Designing a nanobody against the IS66 accessory protein TnpB

The surface this nanobody covers has two parts: the end of a helix with the polar, acidic loop that follows it, and a neighboring patch of strands and loops bearing aromatic and aliphatic side chains. It belongs to TnpB, an IS66 family insertion sequence accessory protein from Sphingobacteriaceae. Every structure and binding effect described here is computed, not measured.

The target sequence is: MSLLSLPAHVHYYLYAGHADMRRTFEGLCDLVRNEMQADPLDHQVYIFINRRGTQVKLLLWEGDGFSIYHKRLEAGTFERPAATGNGQQVIISRTSLQLILQGVRLQSVSYRKRYERKPSS

The starting nanobody is: QVQLVESGGGLVQAGGSLRLSCTASGYTVSDYNSAWYRQAPGKERELVAAIYTTGSTNYADSVKGRFTISRDNTKNTVSLQMDSLKPEDTAVYYCNARGYDDSIDTVNNFWGQGTQVTVSS

In silico complex, binder last:
Amino acid sequence: MSLLSLPAHVHYYLYAGHADMRRTFEGLCDLVRNEMQADPLDHQVYIFINRRGTQVKLLLWEGDGFSIYHKRLEAGTFERPAATGNGQQVIISRTSLQLILQGVRLQSVSYRKRYERKPSS
Amino acid sequence: QVQLVESGGGLVQAGGSLRLSCTASGYTVSDYNSAWYRQAPGKERELVAAIYTTGSTNYADSVKGRFTISRDNTKNTVSLQMDSLKPEDTAVYYCNARGYDDSIDTVNNFWGQGTQVTVSS
């Protein structure tokens, strides 16, 4: 499985700070452990954006190794979702990440109605 | 209601030992990444040790080999055994828990009130 196929049943955590894109596997794992207070082996996706907003890395432990997806824009920047809570990370949906990667402004979209499971009556 | 209550702080001579304990209520410690942070006067709060839901641990370089973090799921506690204490270990120590909460689709970040550790020379 490659990071080009974003997994559906994991959480996506955006590092709230700016990451130096010279960081590779161990450098990104250090950010996860020391800044985000999480285990990089927990099978979640960790997302890092540089200060200029022109580069993104996704880090994933696949059980037998790490994968890094690295994208650099030739023009423009990646949107950074607004931080919530009081941590060094922002949880984002898989859909929001896909929109960010494609250059779609998050505020420009809305969900159409879908079925929601009702509480038992 | 979530509460984190630290205990075990105090005054100790250099070379001595202390054991800090953090008792959690309102959540299960094995579901959260737990950590001890410390803050000395005039310094920023820093990570000391973490124990993750996976069971893996992480330590600041300054405490490796001297401090041991552990979790007791039966007592719902996280402990920090501090050996070979030095005057530079003097700080307020804070218990922290961080983890994803499915019910509100967000990352919770809980802090205790802190306990003073003073190491005299």
């Amino acid at each position: 499985m490659s990071l080009l196929s974003l997994p559906a049943h994991v959480h996506y955590y955006l590092y709230a700070g700016h990451a130096d894109m010279r960081r590779t596997f161990e450098g990104l794992c250090d950010l996860v452990r020391n800044e985000m207070q999480a285990d990089p082996l927990d099978h979640q996706v960790y997302i890092f954006i540089n200060r200029r907003g022109t580069q993104v890395k996704l880090l994933l432990w696949e059980g037998d190794g790490f994968s890094i997806y690295h994208k650099r824009l030739e023009a423009g920047t990646f949107e950074r979702p607004a931080a919530t809570g009081n941590g060094q990370q922002v949880i984002i949906s898989r859909t929001s990440l896909q929109l960010i990667l494609q250059g779609v402004r998050l505020q420009s979209v809305s969900y159409r109605k879908r079925y929601e499971r009702k509480p038992s009556s | 209601q979530v509460q984190l209550v630290e205990s075990g702080g105090g005054l100790v001579q250099a070379g001595g030992s202390l054991r800090l304990s953090c008792t959690a209520s309102g959540y299960t410690v094995s579901d959260y990444n737990s950590a001890w942070y410390r803050q000395a006067p005039g310094k920023e709060r820093e990570l000391v040790a973490a124990i993750y839901t996976t069971g893996s641990t992480n330590y600041a370089d300054s405490v490796k080999g001297r401090f041991t973090i552990s979790r007791d799921n039966t007592k719902n506690t996280v402990s920090l055994q501090m050996d070979s204490l030095k005057p530079e270990d003097t700080a307020v120590y804070y218990c922290n828990a961080r983890g994803y909460d499915d019910s509100i689709d967000t990352v919770n970040n809980f802090w205790g009130q802190g306990t003073q550790v003073t190491v005299s020379s």

Nanobody residues are numbered sequentially along the chain. At the outset, the target's Gln37 is surrounded by the binder's Asn33, Ala35, Tyr37, Asn96 and Arg98. CDR2 lies along the helix end and acidic loop, while CDR3 reaches the target's His11, Tyr13 and Ile91. Each candidate is made from, and compared with, the best design so far, called the parent sequence.

We begin with A35H+N58W. The binder's Ala35, in CDR1, rests against the target's Gln37, while Asn58, in CDR2, touches the target's Arg33 and hydrogen-bonds to Asn34. Suppose someone claims that this candidate binds better than the parent sequence. Would you agree? The prediction disagrees: it binds far worse, with no reliable placement on the target. Both new side chains are bulkier and may crowd the helix end, though their effects cannot be separated.

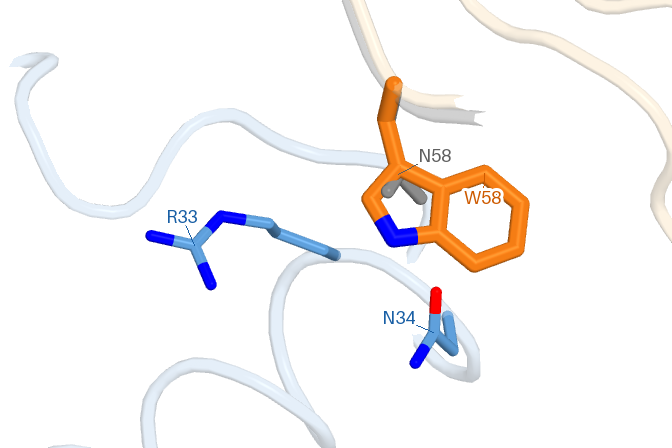
N58W overlaid on the parent's pose near target Arg33 and Asn34, with the old side chain gray, the new one orange and target residues blue. Here and below, any dashes link polar atoms that lie close in one sampled model; some don't hold up in repeat predictions, and the text doesn't count them.

In N33V+Y52V, the binder's Asn33 starts with a hydrogen bond to the backbone of the target's Gln37, and Tyr52 in CDR2 lies against the target's Ala38 and Asp39. Is binding tighter or looser afterward? Much looser, by prediction, and no dependable complex emerges. Valine can supply neither a side-chain hydrogen bond nor a ring's broad face, so either loss could be responsible.

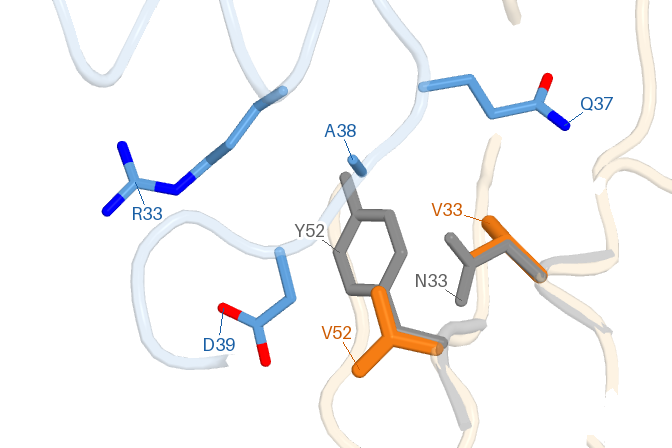
Y52V and N33V overlaid on the parent's pose near target Gln37, Ala38 and Asp39.

Y52F+D105M changes the same tyrosine, along with Asp105 in CDR3, which only grazes the target's Ile91. Does this candidate show enhanced affinity? Yes, predicted affinity is enhanced, and it becomes the parent sequence. Phe52 keeps the contacts with Ala38 and Asp39 and adds Gln37, although the binder's Thr54 loses touch with the target's Asp42. Met105 still only grazes Ile91. The ring may settle better without its hydroxyl, or an uncharged side chain may suit the isoleucine's surroundings.

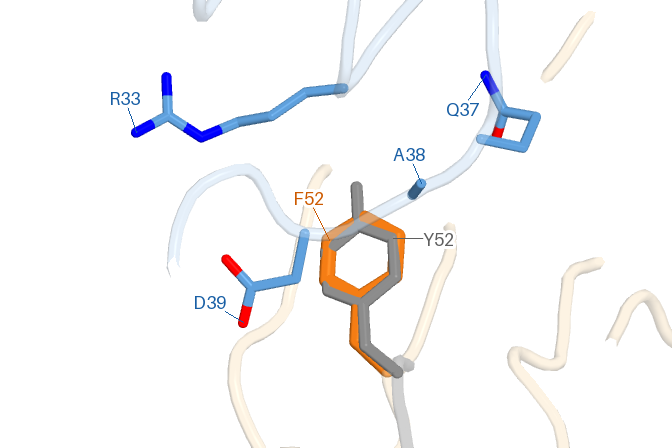
Y52F beside target Gln37, Ala38 and Asp39.

Y100S+T106E alters two CDR3 residues: Tyr100, which leans on the target's His11 and Ile91, and Thr106, which brushes Ile91. Is it an improvement for binding? Yes, the model finds an improvement, and both mutations are carried forward. Ser100 keeps only His11, and Glu106 lightly touches Thr84 and Ile91. Elsewhere, the binder's Asp102 gains a hydrogen bond to His11, Met105 gains contact with Ile92, and Thr54 regains Asp42. Removing the large ring may let CDR3 settle closer, but neither mutation can be credited alone.

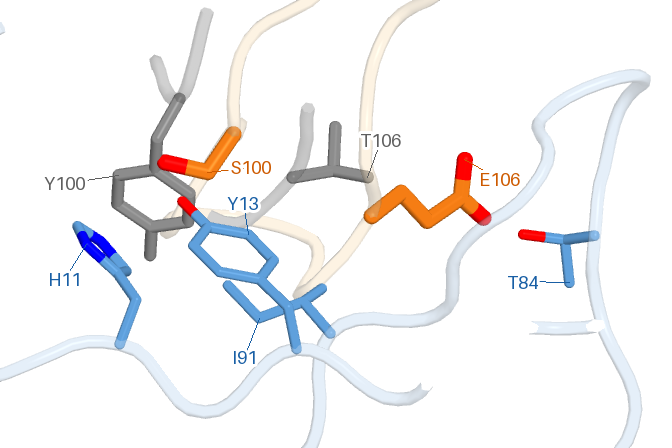
Y100S and T106E near target His11, Tyr13, Thr84 and Ile91.

Now consider N96A+S100E. In CDR3, Asn96 hydrogen-bonds to the target's Gln37 and Ser100 sits against His11. How would these mutations change engagement with the target? They are predicted to weaken it greatly, leaving the binding geometry uncertain. Alanine gives up the hydrogen bond, and glutamate may be too long or too charged for the space beside His11. The parent sequence stays.

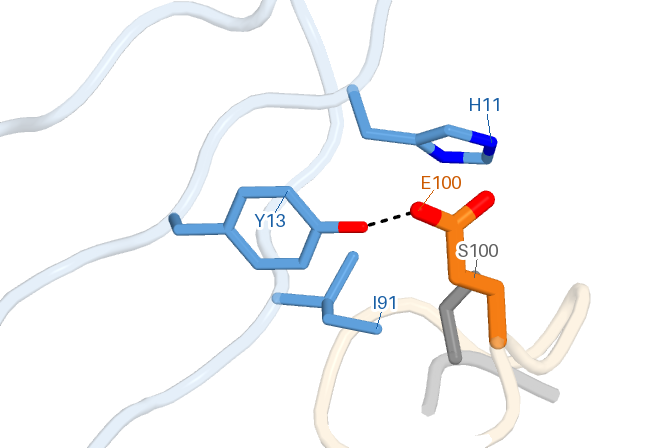
S100E near target His11, Tyr13 and Ile91.

F52Y+M105D restores two starting residues. The binder's Phe52 covers the target's Gln37, Ala38 and Asp39, and Met105 now lies along Ile91, Ile92 and Ser93. Would you accept the claim that this candidate is the better binder? The prediction rejects it: binding is far worse, with no trustworthy pose. The starting design accommodated both residues, so context appears to matter. With CDR3 resettled, an aspartate at 105 may be pressed against hydrophobic side chains, though the returning hydroxyl could also contribute.

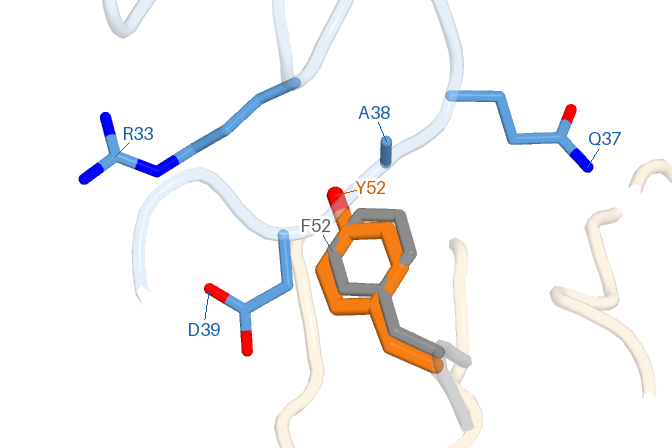
F52Y beside target Gln37, Ala38 and Asp39.

S34N changes a CDR1 serine that makes only glancing contact with the target's Gln37. Tighter or looser? Neither, really, in the model. The binder's Asn34 is just as marginal a contact, which suggests that this side chain contributes little directly. The parent sequence keeps its serine.

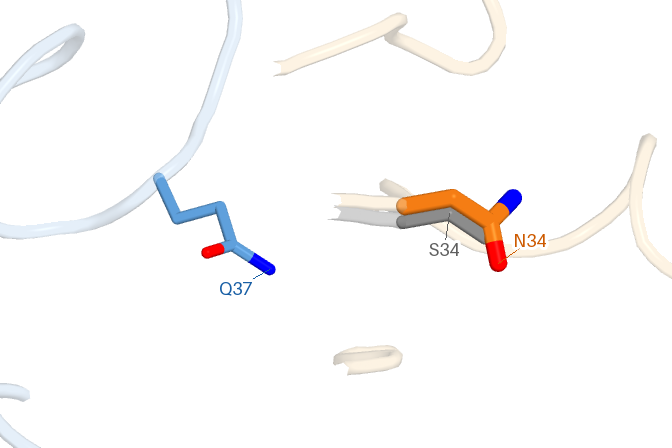
S34N near target Gln37.

In A50G+E106D, the binder's Ala50 in CDR2 has no consistent contact with the target, and Glu106 just brushes the target's Thr84 and Ile91. Is affinity enhanced? No, predicted affinity is sharply diminished, and the nanobody cannot be placed with confidence. Such sparse contacts do not explain the loss. Glycine might loosen the support for CDR2, or the shorter acid might disturb CDR3.

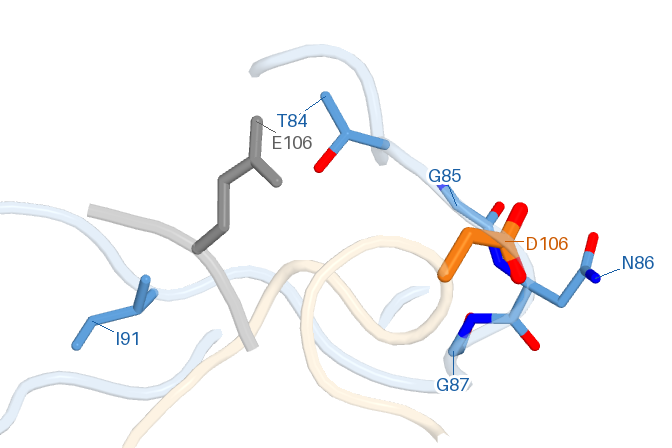
E106D overlaid on the parent's pose near target Thr84, Asn86 and Ile91.

Take R98M+M105D. Arg98 in CDR3 rests on the target's Gln37 and, in this parent sequence, hydrogen-bonds to the backbone of Glu35, while Met105 lines Ile91 through Ser93. Does this improve binding? No, it is a large predicted step backward, without a convincing complex. Methionine at 98 lacks arginine's positive charge and hydrogen-bond donors, and aspartate at 105 again brings a charge to a hydrophobic patch. Either could account for the result.

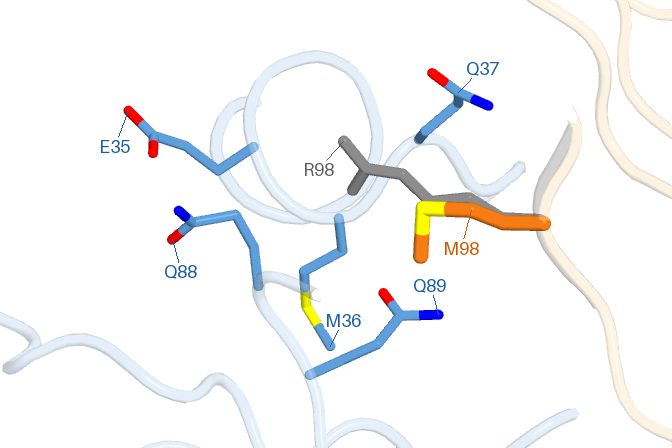
R98M overlaid on the parent's pose near target Glu35, Met36 and Gln37.

S100G removes the binder side chain that sits against the target's His11. What happens to engagement? It is predicted to weaken, so serine stays. Gly100 loses His11 and only skims Tyr13. Because this mutation comes alone, it shows that smaller is not always better here: serine probably supplies useful contact, and glycine may also make the loop more flexible.

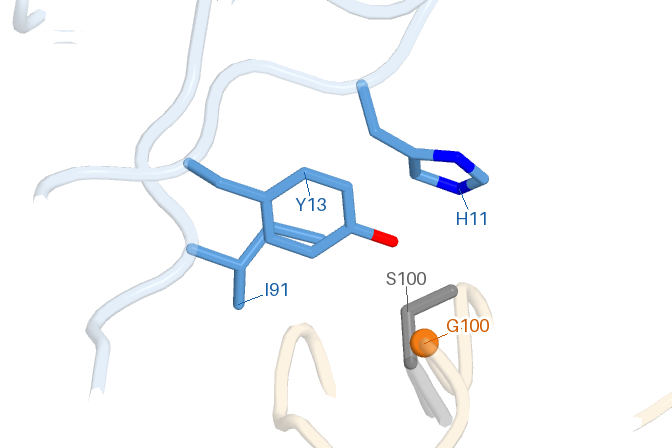
S100G near target His11, Tyr13 and Ile91.

R98K+E106Q replaces the binder's Arg98, which touches the target's Gln37 and bonds to the Glu35 backbone, and Glu106, which grazes Thr84 and Ile91. The claim is that it binds better; do you agree? The prediction puts it about equal, and the parent sequence is retained. Lys98 keeps the Gln37 contact without the hydrogen bond, and Gln106 touches the same residues as lightly as before. Unless the two effects cancel, neither that bond nor the charge at 106 seems essential.

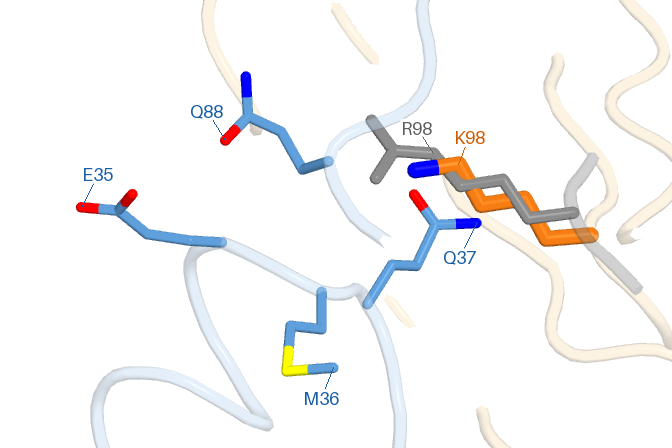
R98K near target Glu35, Met36 and Gln37.

With S56R we move to a CDR2 serine that hydrogen-bonds to the target's Asp39. Is binding tighter or looser? Tighter, by prediction, and this candidate becomes the parent sequence. Arg56 forms a salt bridge with Asp39 and lies against both that residue and Leu41. Arginine probably suits the spot because its charged tip complements the acidic loop while its long stem offers nonpolar contact.

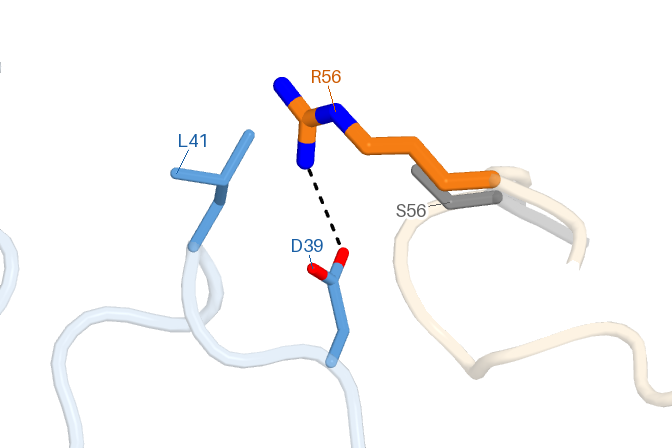
S56R beside target Asp39 and Leu41.

F52S changes the binder's ring that spans the target's Gln37, Ala38 and Asp39. Does the candidate have enhanced affinity? No, computed affinity is greatly diminished, and no well-defined pose is found. With nothing else changed, the loss belongs to position 52. Serine is probably too small and polar to cover that stretch of loop.

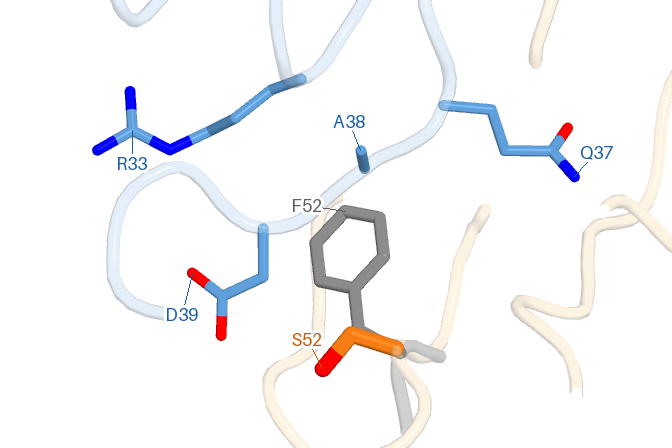
F52S overlaid on the parent's pose near target Gln37, Ala38 and Asp39.

In M105D+V107L, the binder's Met105 starts along the target's Ile91 through Ser93, and Val107, also in CDR3, nestles against Tyr13, Gln89 and Ile91. Is this an improvement? No, predicted binding takes a large step backward, and the complex is unresolved. Leucine may fit poorly where valine sat. Every candidate that restores Asp105 has also fared badly, which casts suspicion on it, although it always arrives with another mutation.

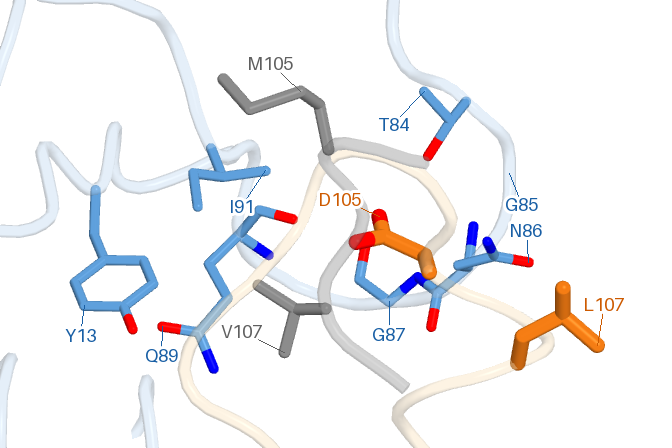
M105D and V107L overlaid on the parent's pose near target Tyr13, Gln89 and Ile91.

Consider F52L+S100N. The binder's Phe52 covers the target's Gln37 through Asp39, and in the current parent sequence Ser100 both touches His11 and hydrogen-bonds to Tyr13. How does engagement change? It weakens greatly in the model, which offers no secure placement. Leucine is hydrophobic but lacks a flat ring, and asparagine may not reproduce serine's close fit. Their shares of the loss are unknown.

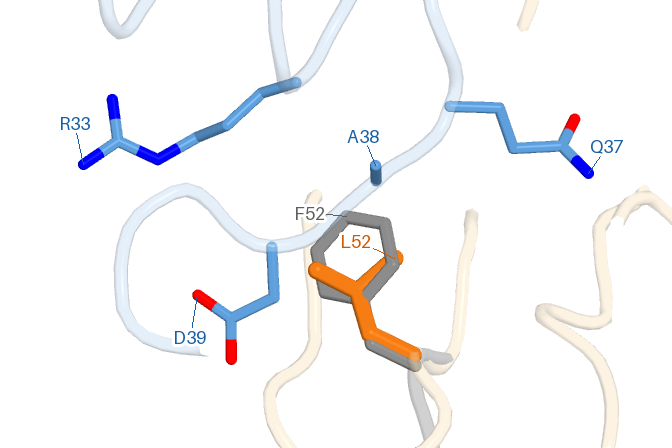
F52L overlaid on the parent's pose near target Gln37, Ala38 and Asp39.

R56Y+S100L replaces the binder's Arg56, which pairs with the target's Asp39 and touches Leu41, and Ser100, which meets His11 and Tyr13. Would you agree that it makes a better binder? The prediction says it is far worse, with no credible pose. Tyrosine cannot form the salt bridge and leucine cannot form serine's hydrogen bond, so either mutation may be costly.

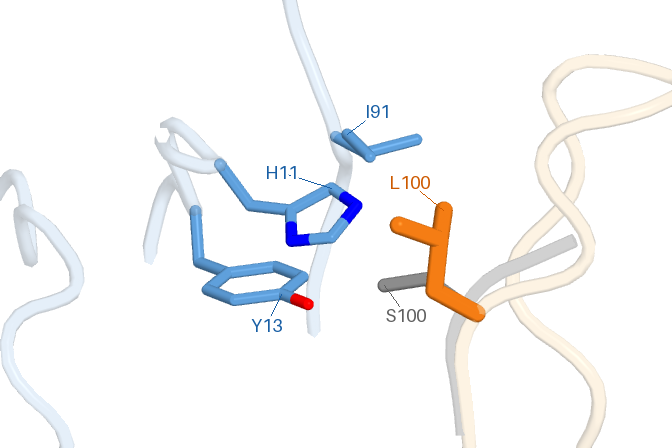
S100L overlaid on the parent's pose near target His11, Tyr13 and Ile91.

The best design overall carries Y52F+S56R+Y100S+D105M+T106E. It is predicted to bind far better than the starting nanobody, though its modelled interface is only moderately confident.

Its sequence is: QVQLVESGGGLVQAGGSLRLSCTASGYTVSDYNSAWYRQAPGKERELVAAIFTTGRTNYADSVKGRFTISRDNTKNTVSLQMDSLKPEDTAVYYCNARGSDDSIMEVNNFWGQGTQVTVSS

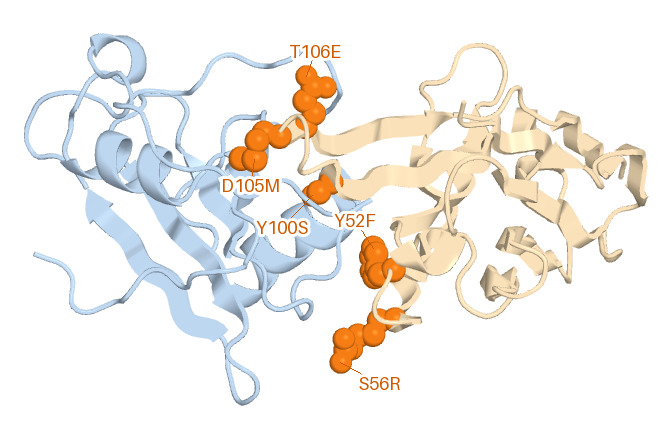
The final complex, with the target pale blue, the binder pale orange and side chains that differ from the start shown as orange spheres.

What does this target want from a binder? The predictions favor surrounding its Gln37 with hydrogen-bonding partners at binder positions 33, 37 and 96, a small alanine at 35, and a long basic side chain at 98. Along the helix end and acidic loop, they favor keeping Asn58 and Thr54, with a phenylalanine ring at 52 and an arginine at 56 to pair with the target's Asp39.

On the other patch, the predictions favor a small polar serine at binder position 100, with Asp102 nearby bonding to the target's His11, and hydrophobic Met105 and Val107 against the target's Ile91 and its neighbors. Glutamate or glutamine appears acceptable at 106. They argue most directly against serine at 52 and glycine at 100. Less certainly, since these mutations come in pairs, they argue against aliphatic residues at 52, added bulk at 35, 58 or 100, and aspartate at 105 or 106.